Interviewer: What is the target?

Designer: A lipoate-protein ligase from Ignisphaera, possibly just one domain of it. Every structure and outcome here is a computed prediction, not a measurement.

Interviewer: Where does the 88-residue minibinder sit? Here are the sequences.

Target: MAIQLERTIRARGGKTVTIYMKISNCRILDIAITGDFFSYPEDAIERLERALALCASIACIELAIDTISRSAHLLGVEWEELKQYLVDMFRLGCQ

Starting binder: NNINEGNYVAFRLRIGGKPYLARIKKSEVIGNEKKLKSRLENLLEVFKEISEEELKEAIKDIIRNASKYFDKKIVVETLKEVLEEVKQ

Modelled complex:
């Protein structure tokens, strides 16, 4: 049975980030990351989502963020903020 | 909660030849003009780093893309407010 979580989180500076995460047995099955921020290159968040959809651990999430952030930029949210939001949601869904 | 059924808007902009994207829930876009300014302010750093000609092209692209969801007059006025910050 999969658990579906959705949270709209206020990042520093008052911008919002909405994360949808579908989890089963501590494995991310589906994820969507949206919000009041821009990304460059334009496929950066899609690439991150694909990498996260294979994750079954916090280490996997952190690696995905660290890997994508080396070649991509966010305007309106920090990569470290996004990492923490994802880890927190994963922990919640993995309980 | 089926996110894949078109609940999102892709706000795509080409600025200085670079493709930027914001993916936003439709409920956060339609009728929400006060957030438009905040979203465009995220681009101030980029506006300050590009040429005047690139900025002119970016302005056209922003107006074209944002006018799909907002009244064009509101888009133009909001963009003028944001661009006054670049002059400083």
């Amino acid at each position: 049975m999969a658990i579906q979580l959705e949270r709209t989180i206020r990042a520093r500076g008052g911008k919002t980030v909405t994360i949808y995460m579908k989890i089963s047995n501590c494995r991310i099955l589906d994820i969507a990351i949206t919000g009041d921020f821009f990304s460059y290159p334009e496929d950066a968040i899609e690439r991150l989502e694909r990498a996260l959809a294979l994750c079954a651990s916090i280490a996997c999430i952190e690696l995905a963020i660290d890997t994508i952030s080396r070649s991509a930029h966010l305007l309106g949210v920090e990569w470290e903020e996004l990492k923490q939001y994802l880890v927190d949601m994963f922990r919640l869904g993995c309980q | 909660n089926n996110i894949n059924e078109g609940n999102y808007v892709a706000f795509r902009l080409r600025i200085g030849g670079k493709p930027y994207l914001a993916r936003i829930k439709k409920s956060e876009v339609i009728g929400n003009e006060k957030k438009l300014k905040s979203r465009l302010e995220n681009l101030l750093e980029v506006f300050k780093e590009i040429s005047e000609e690139e900025l002119k092209e970016a302005i056209k692209d922003i107006i074209r893309n944002a006018s799909k969801y907002f009244d064009k007059k509101i888009v133009v006025e909001t963009l003028k407010e944001v661009l006054e910050e670049v002059k400083q």

Designer: Its second strand pairs with the target's backbone at Gly35, Ser39 and Glu42. Its first strand and first helix also meet target Phe38, and that helix reaches target Lys15, Asp36 and Leu75.

Interviewer: Taking replacements in the binder one at a time, what does Asn42Gln do?

Designer: It ranks far worse than the starting design, our incumbent. In the first helix, Asn42 hydrogen-bonds to target Lys15 and the Asp36 backbone and rests against Leu75. With glutamine, no reliable binding arrangement emerges, perhaps because the longer side chain doesn't fit.

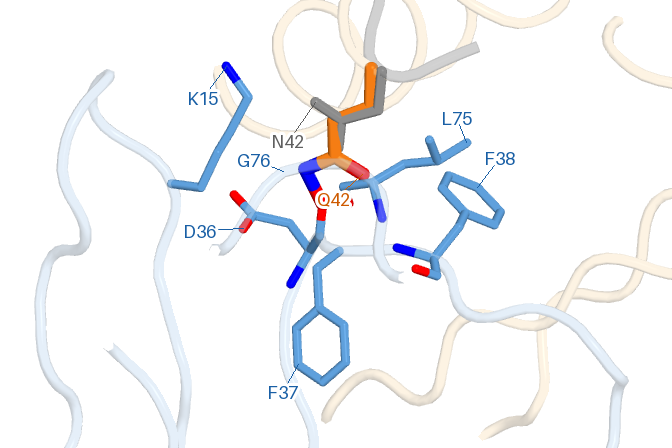
Asn42Gln near target Lys15, Asp36 and Leu75, with the old side chain gray, the new one orange and target residues blue. Here and below, any dashes link polar atoms that lie close in one sampled model; the text follows the consensus of the predictions, so the two can differ.

Interviewer: And Asn42Ser?

Designer: It ranks about level, so the incumbent stays. Serine keeps the contact with target Leu75 but loses the hydrogen bonds, suggesting they are dispensable.

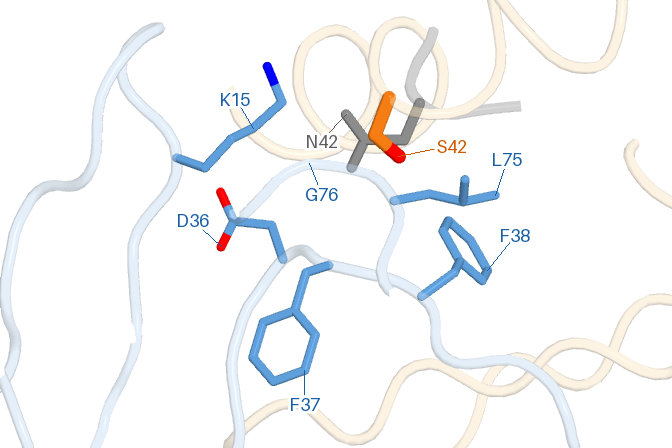
Asn42Ser beside target Lys15, Asp36 and Leu75.

Interviewer: What about Leu21Lys, in the second strand?

Designer: The ranking hardly moves, and leucine stays. Both residues bond to target Ser39 through their backbone and touch Glu42. Lysine adds a hydrogen bond to the Glu42 backbone and a salt bridge to Glu46, but exposed polar contacts compete with water and may gain little.

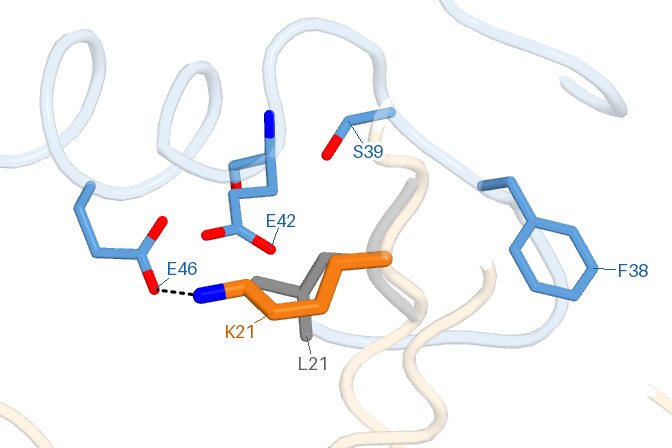
Leu21Lys with target Ser39, Glu42 and Glu46.

Interviewer: How does Pro19Val fare?

Designer: This mutant ranks better and becomes the incumbent. Proline touches target Tyr40 and Glu42, with a backbone hydrogen bond to the latter; valine shows only the packing against Glu42. Those contacts don't explain the gain. Valine generally suits strands better than proline, so it may steady the binder's second strand.

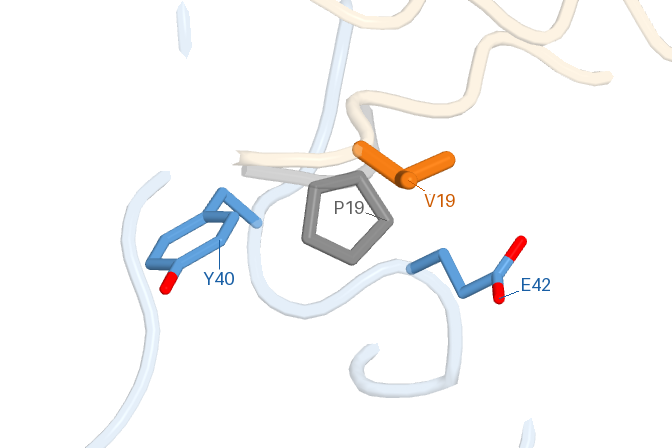
Pro19Val next to target Tyr40 and Glu42.

Interviewer: What does Asn42Ser do on this background?

Designer: It ties with the incumbent and isn't kept. Serine retains target Leu75 but gives up Lys15, Asp36 and Gly76. Binder Ser38 picks up a hydrogen bond to Lys15, possibly compensating.

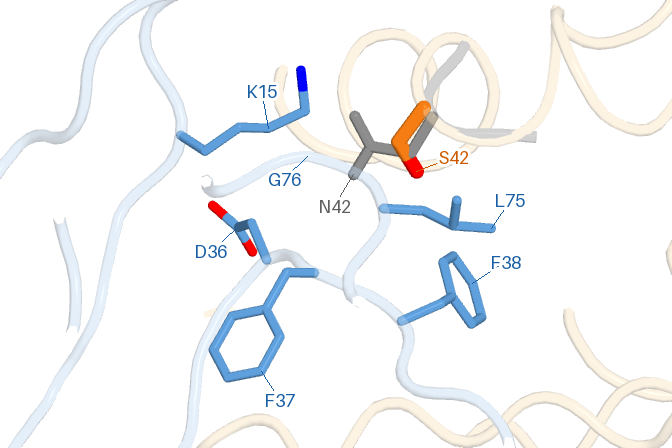
Asn42Ser amid target Lys15, Asp36, Leu75 and Gly76.

Interviewer: And Ala22Val?

Designer: Binding is predicted to be weaker, so alanine stays. It lies in the second strand against target Phe38, while valine touches Phe37 as well. Despite the added contact, the branched side chain may crowd the paired strands.

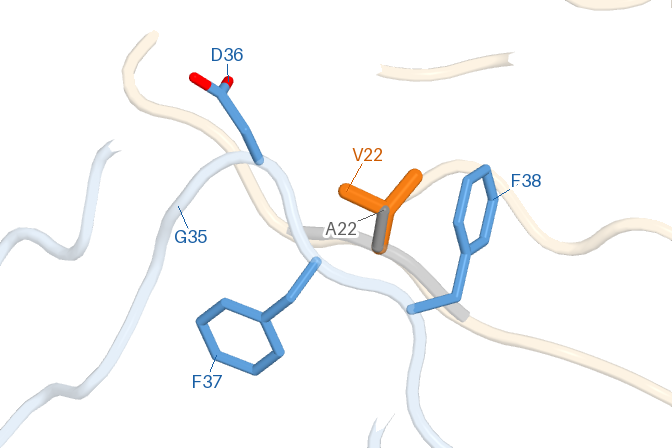
Ala22Val against target Phe37 and Phe38.

Interviewer: What happens with Arg39Asn, in the first helix?

Designer: There is no real change in rank, and arginine remains. Asparagine loses the salt bridge to target Asp36, still touches that residue and gains contact with Phe38. The trade appears even.

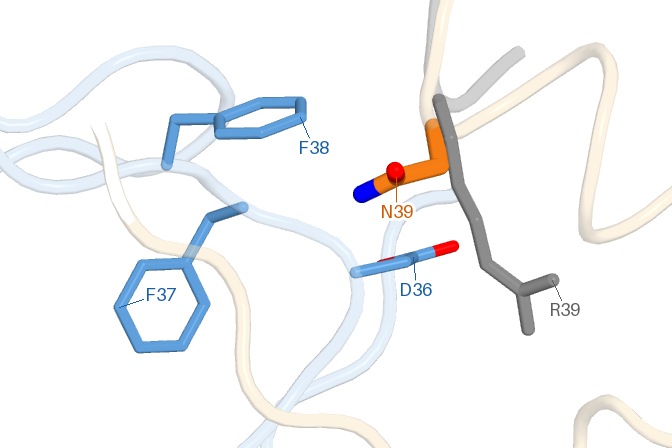
Arg39Asn near target Asp36 and Phe38.

Interviewer: How about Asn42Glu?

Designer: It ranks far worse and is dropped. Asparagine's contacts with target Lys15, Asp36, Leu75 and Gly76 give way to an uncertain placement of the binder. Since neutral glutamine fares similarly and serine is tolerated, length seems a likelier cause than charge.

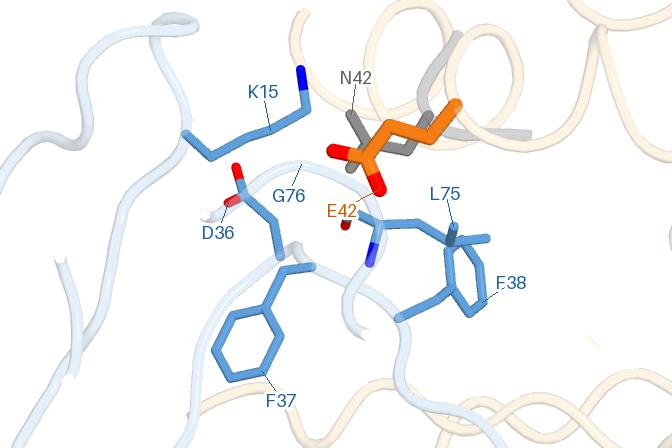
Asn42Glu among target Lys15, Asp36, Leu75 and Gly76.

Interviewer: And Lys18Gln?

Designer: The mutant ranks much like the incumbent, which stands. Either side chain lies against target Tyr40 from the second strand, so the positive charge seems unnecessary.

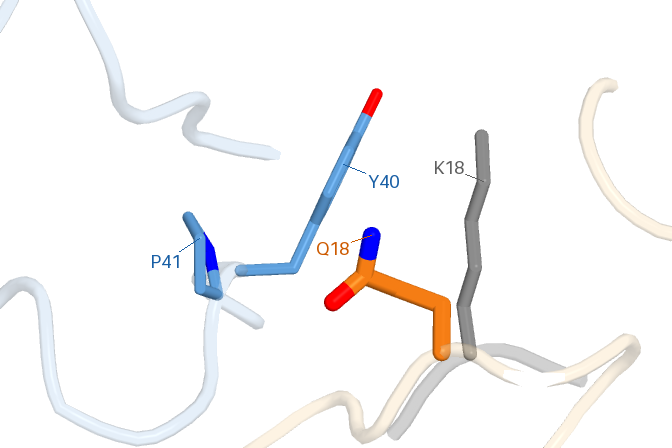
Lys18Gln alongside target Tyr40 and Pro41.

Interviewer: What does Phe11Met do in the first strand?

Designer: It is predicted to bind more weakly, so phenylalanine is retained. Both only graze target Phe38, which explains little. Elsewhere, contacts shift, and binder Arg23 loses a hydrogen bond to the target's Ile33 backbone. The ring may help hold the binder's shape.

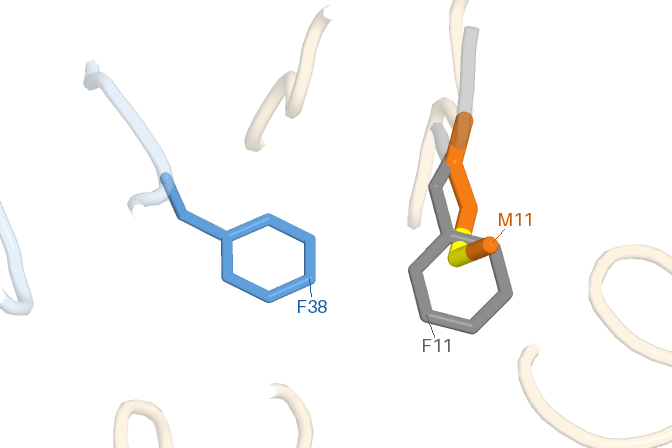
Phe11Met near target Phe38.

Interviewer: What about Arg39Lys?

Designer: It ranks far worse and is discarded. Lysine keeps arginine's packing and salt bridge with target Asp36, although binder Asn42 loses its hydrogen bond to Lys15. Serine at 42 manages without that bond, so the contacts leave this large drop unexplained.

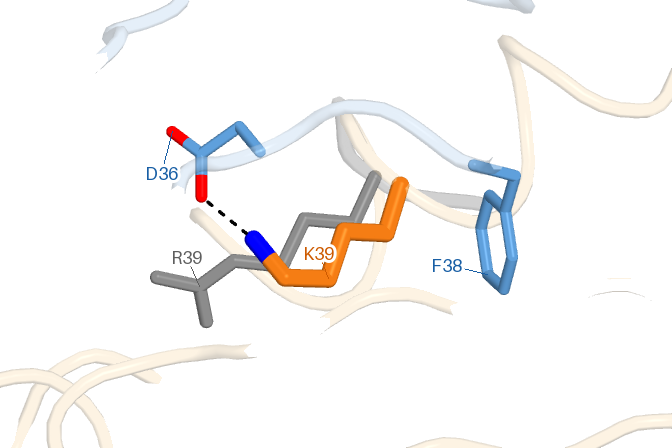
Arg39Lys beside target Asp36 and Phe38.

Interviewer: And Asn4Met, in the N-terminal loop?

Designer: Predicted binding is tighter, making this the new incumbent. Asparagine has no consistent partner on the target, whereas methionine settles against Thr34, and binder Asn1 gains a hydrogen bond to the target's Ile31 backbone. The flexible, nonpolar side chain may help seat the loop on the target's sheet.

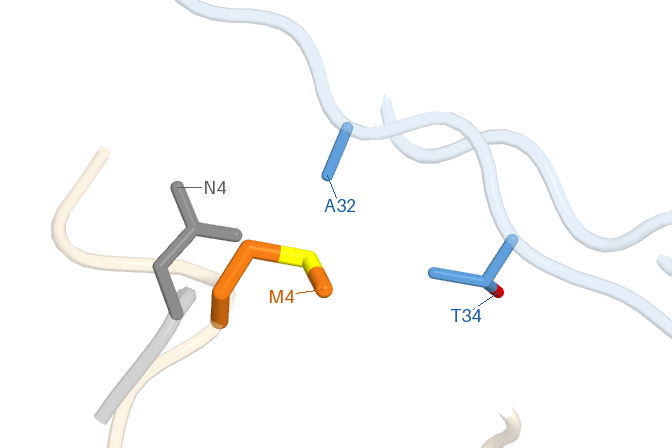
Asn4Met near target Ala32 and Thr34.

Interviewer: How does Arg39Ile compare?

Designer: This mutant ranks better and takes over as incumbent. Isoleucine gives up the salt bridge and lies against both target Asp36 and Phe38. Binder Phe11 also gains contact with Phe38, and binder Ile24 with Gly35 and Asp36. Asparagine reaches Phe38 too without a gain, so the benefit plausibly comes from putting a nonpolar surface against that ring.

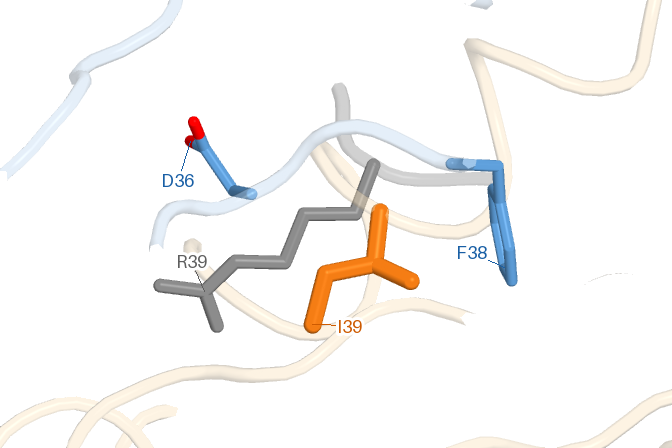
Arg39Ile against target Asp36 and Phe38.

Interviewer: What about Ile3Phe?

Designer: The two rank about equally, and isoleucine stays. From the N-terminal loop it touches target Tyr20, Asp30 and Ile31; phenylalanine keeps Tyr20 and swaps the others for Ala32 and Thr34. This surface seems to accept either hydrophobic shape.

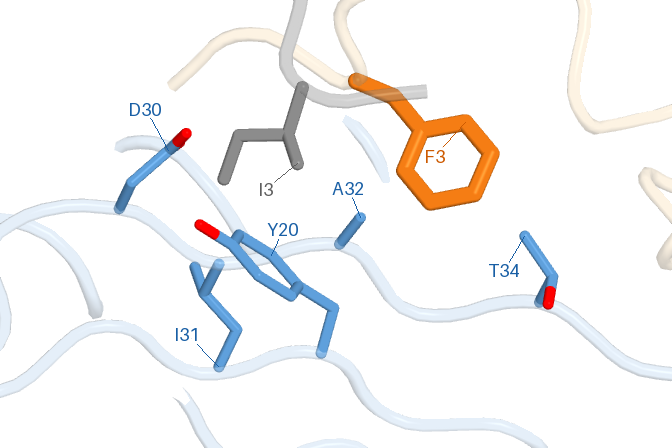
Ile3Phe with target Tyr20, Asp30, Ile31, Ala32 and Thr34.

Interviewer: And Ala10Lys?

Designer: It makes no appreciable difference and isn't adopted. Neither residue at this first-strand position engages the target consistently, which fits that result.

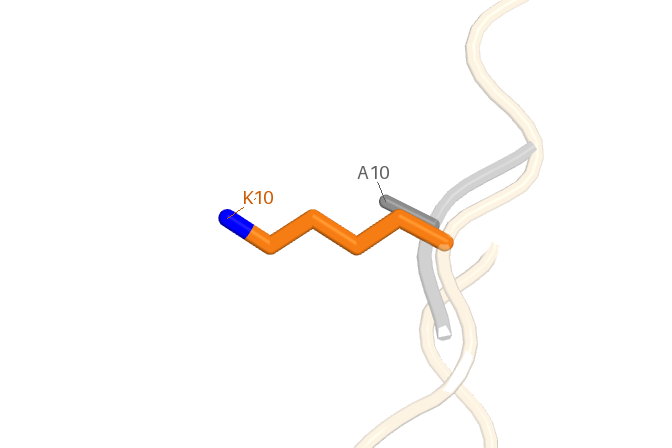
Ala10Lys, with no target residue close enough to draw.

Interviewer: What does Lys25Leu do?

Designer: Its rank is essentially unchanged, so the incumbent holds. Leucine keeps this second-strand position's contact with target Thr18 but loses the salt bridge to Glu6, which apparently contributes little.

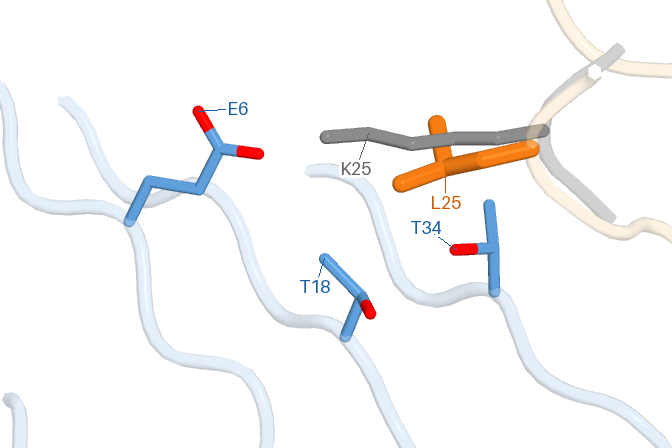
Lys25Leu near target Glu6, Thr18 and Thr34.

Interviewer: Which design is best overall?

Designer: The one carrying Asn4Met/Pro19Val/Arg39Ile. It ranks far better than the start, with a confidently predicted interface. In that model, binder Val19 does make the backbone hydrogen bond to target Glu42, while Met4's contact with Thr34 is not evident, leaving that explanation tentative.

Final binder: NNIMEGNYVAFRLRIGGKVYLARIKKSEVIGNEKKLKSILENLLEVFKEISEEELKEAIKDIIRNASKYFDKKIVVETLKEVLEEVKQ

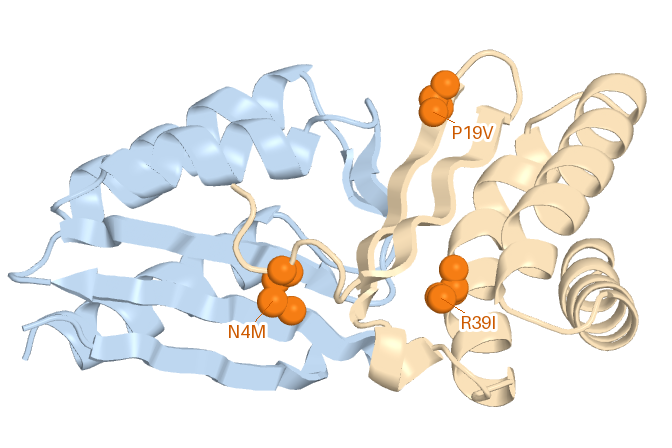
The whole final complex, with the target pale blue, the binder pale orange and side chains that differ from the start as orange spheres.

Interviewer: So what does this target want from a binder?

Designer: The predictions favor a strand paired with its backbone through binder positions 19, 21 and 23, with valine rather than proline at 19. They favor nonpolar side chains around target Phe38, supplied by binder Phe11, Leu13, Ala22, Ile39 and Leu43. Position 22 does better small, and 42 needs a short side chain such as asparagine or serine. In the N-terminal loop, methionine is preferred at 4, and isoleucine or phenylalanine serves at 3.

Adding a salt bridge at 21 or removing one at 25 changes little. The choices to avoid, on these predictions, are glutamine or glutamate at 42, lysine at 39, valine at 22 and methionine at 11.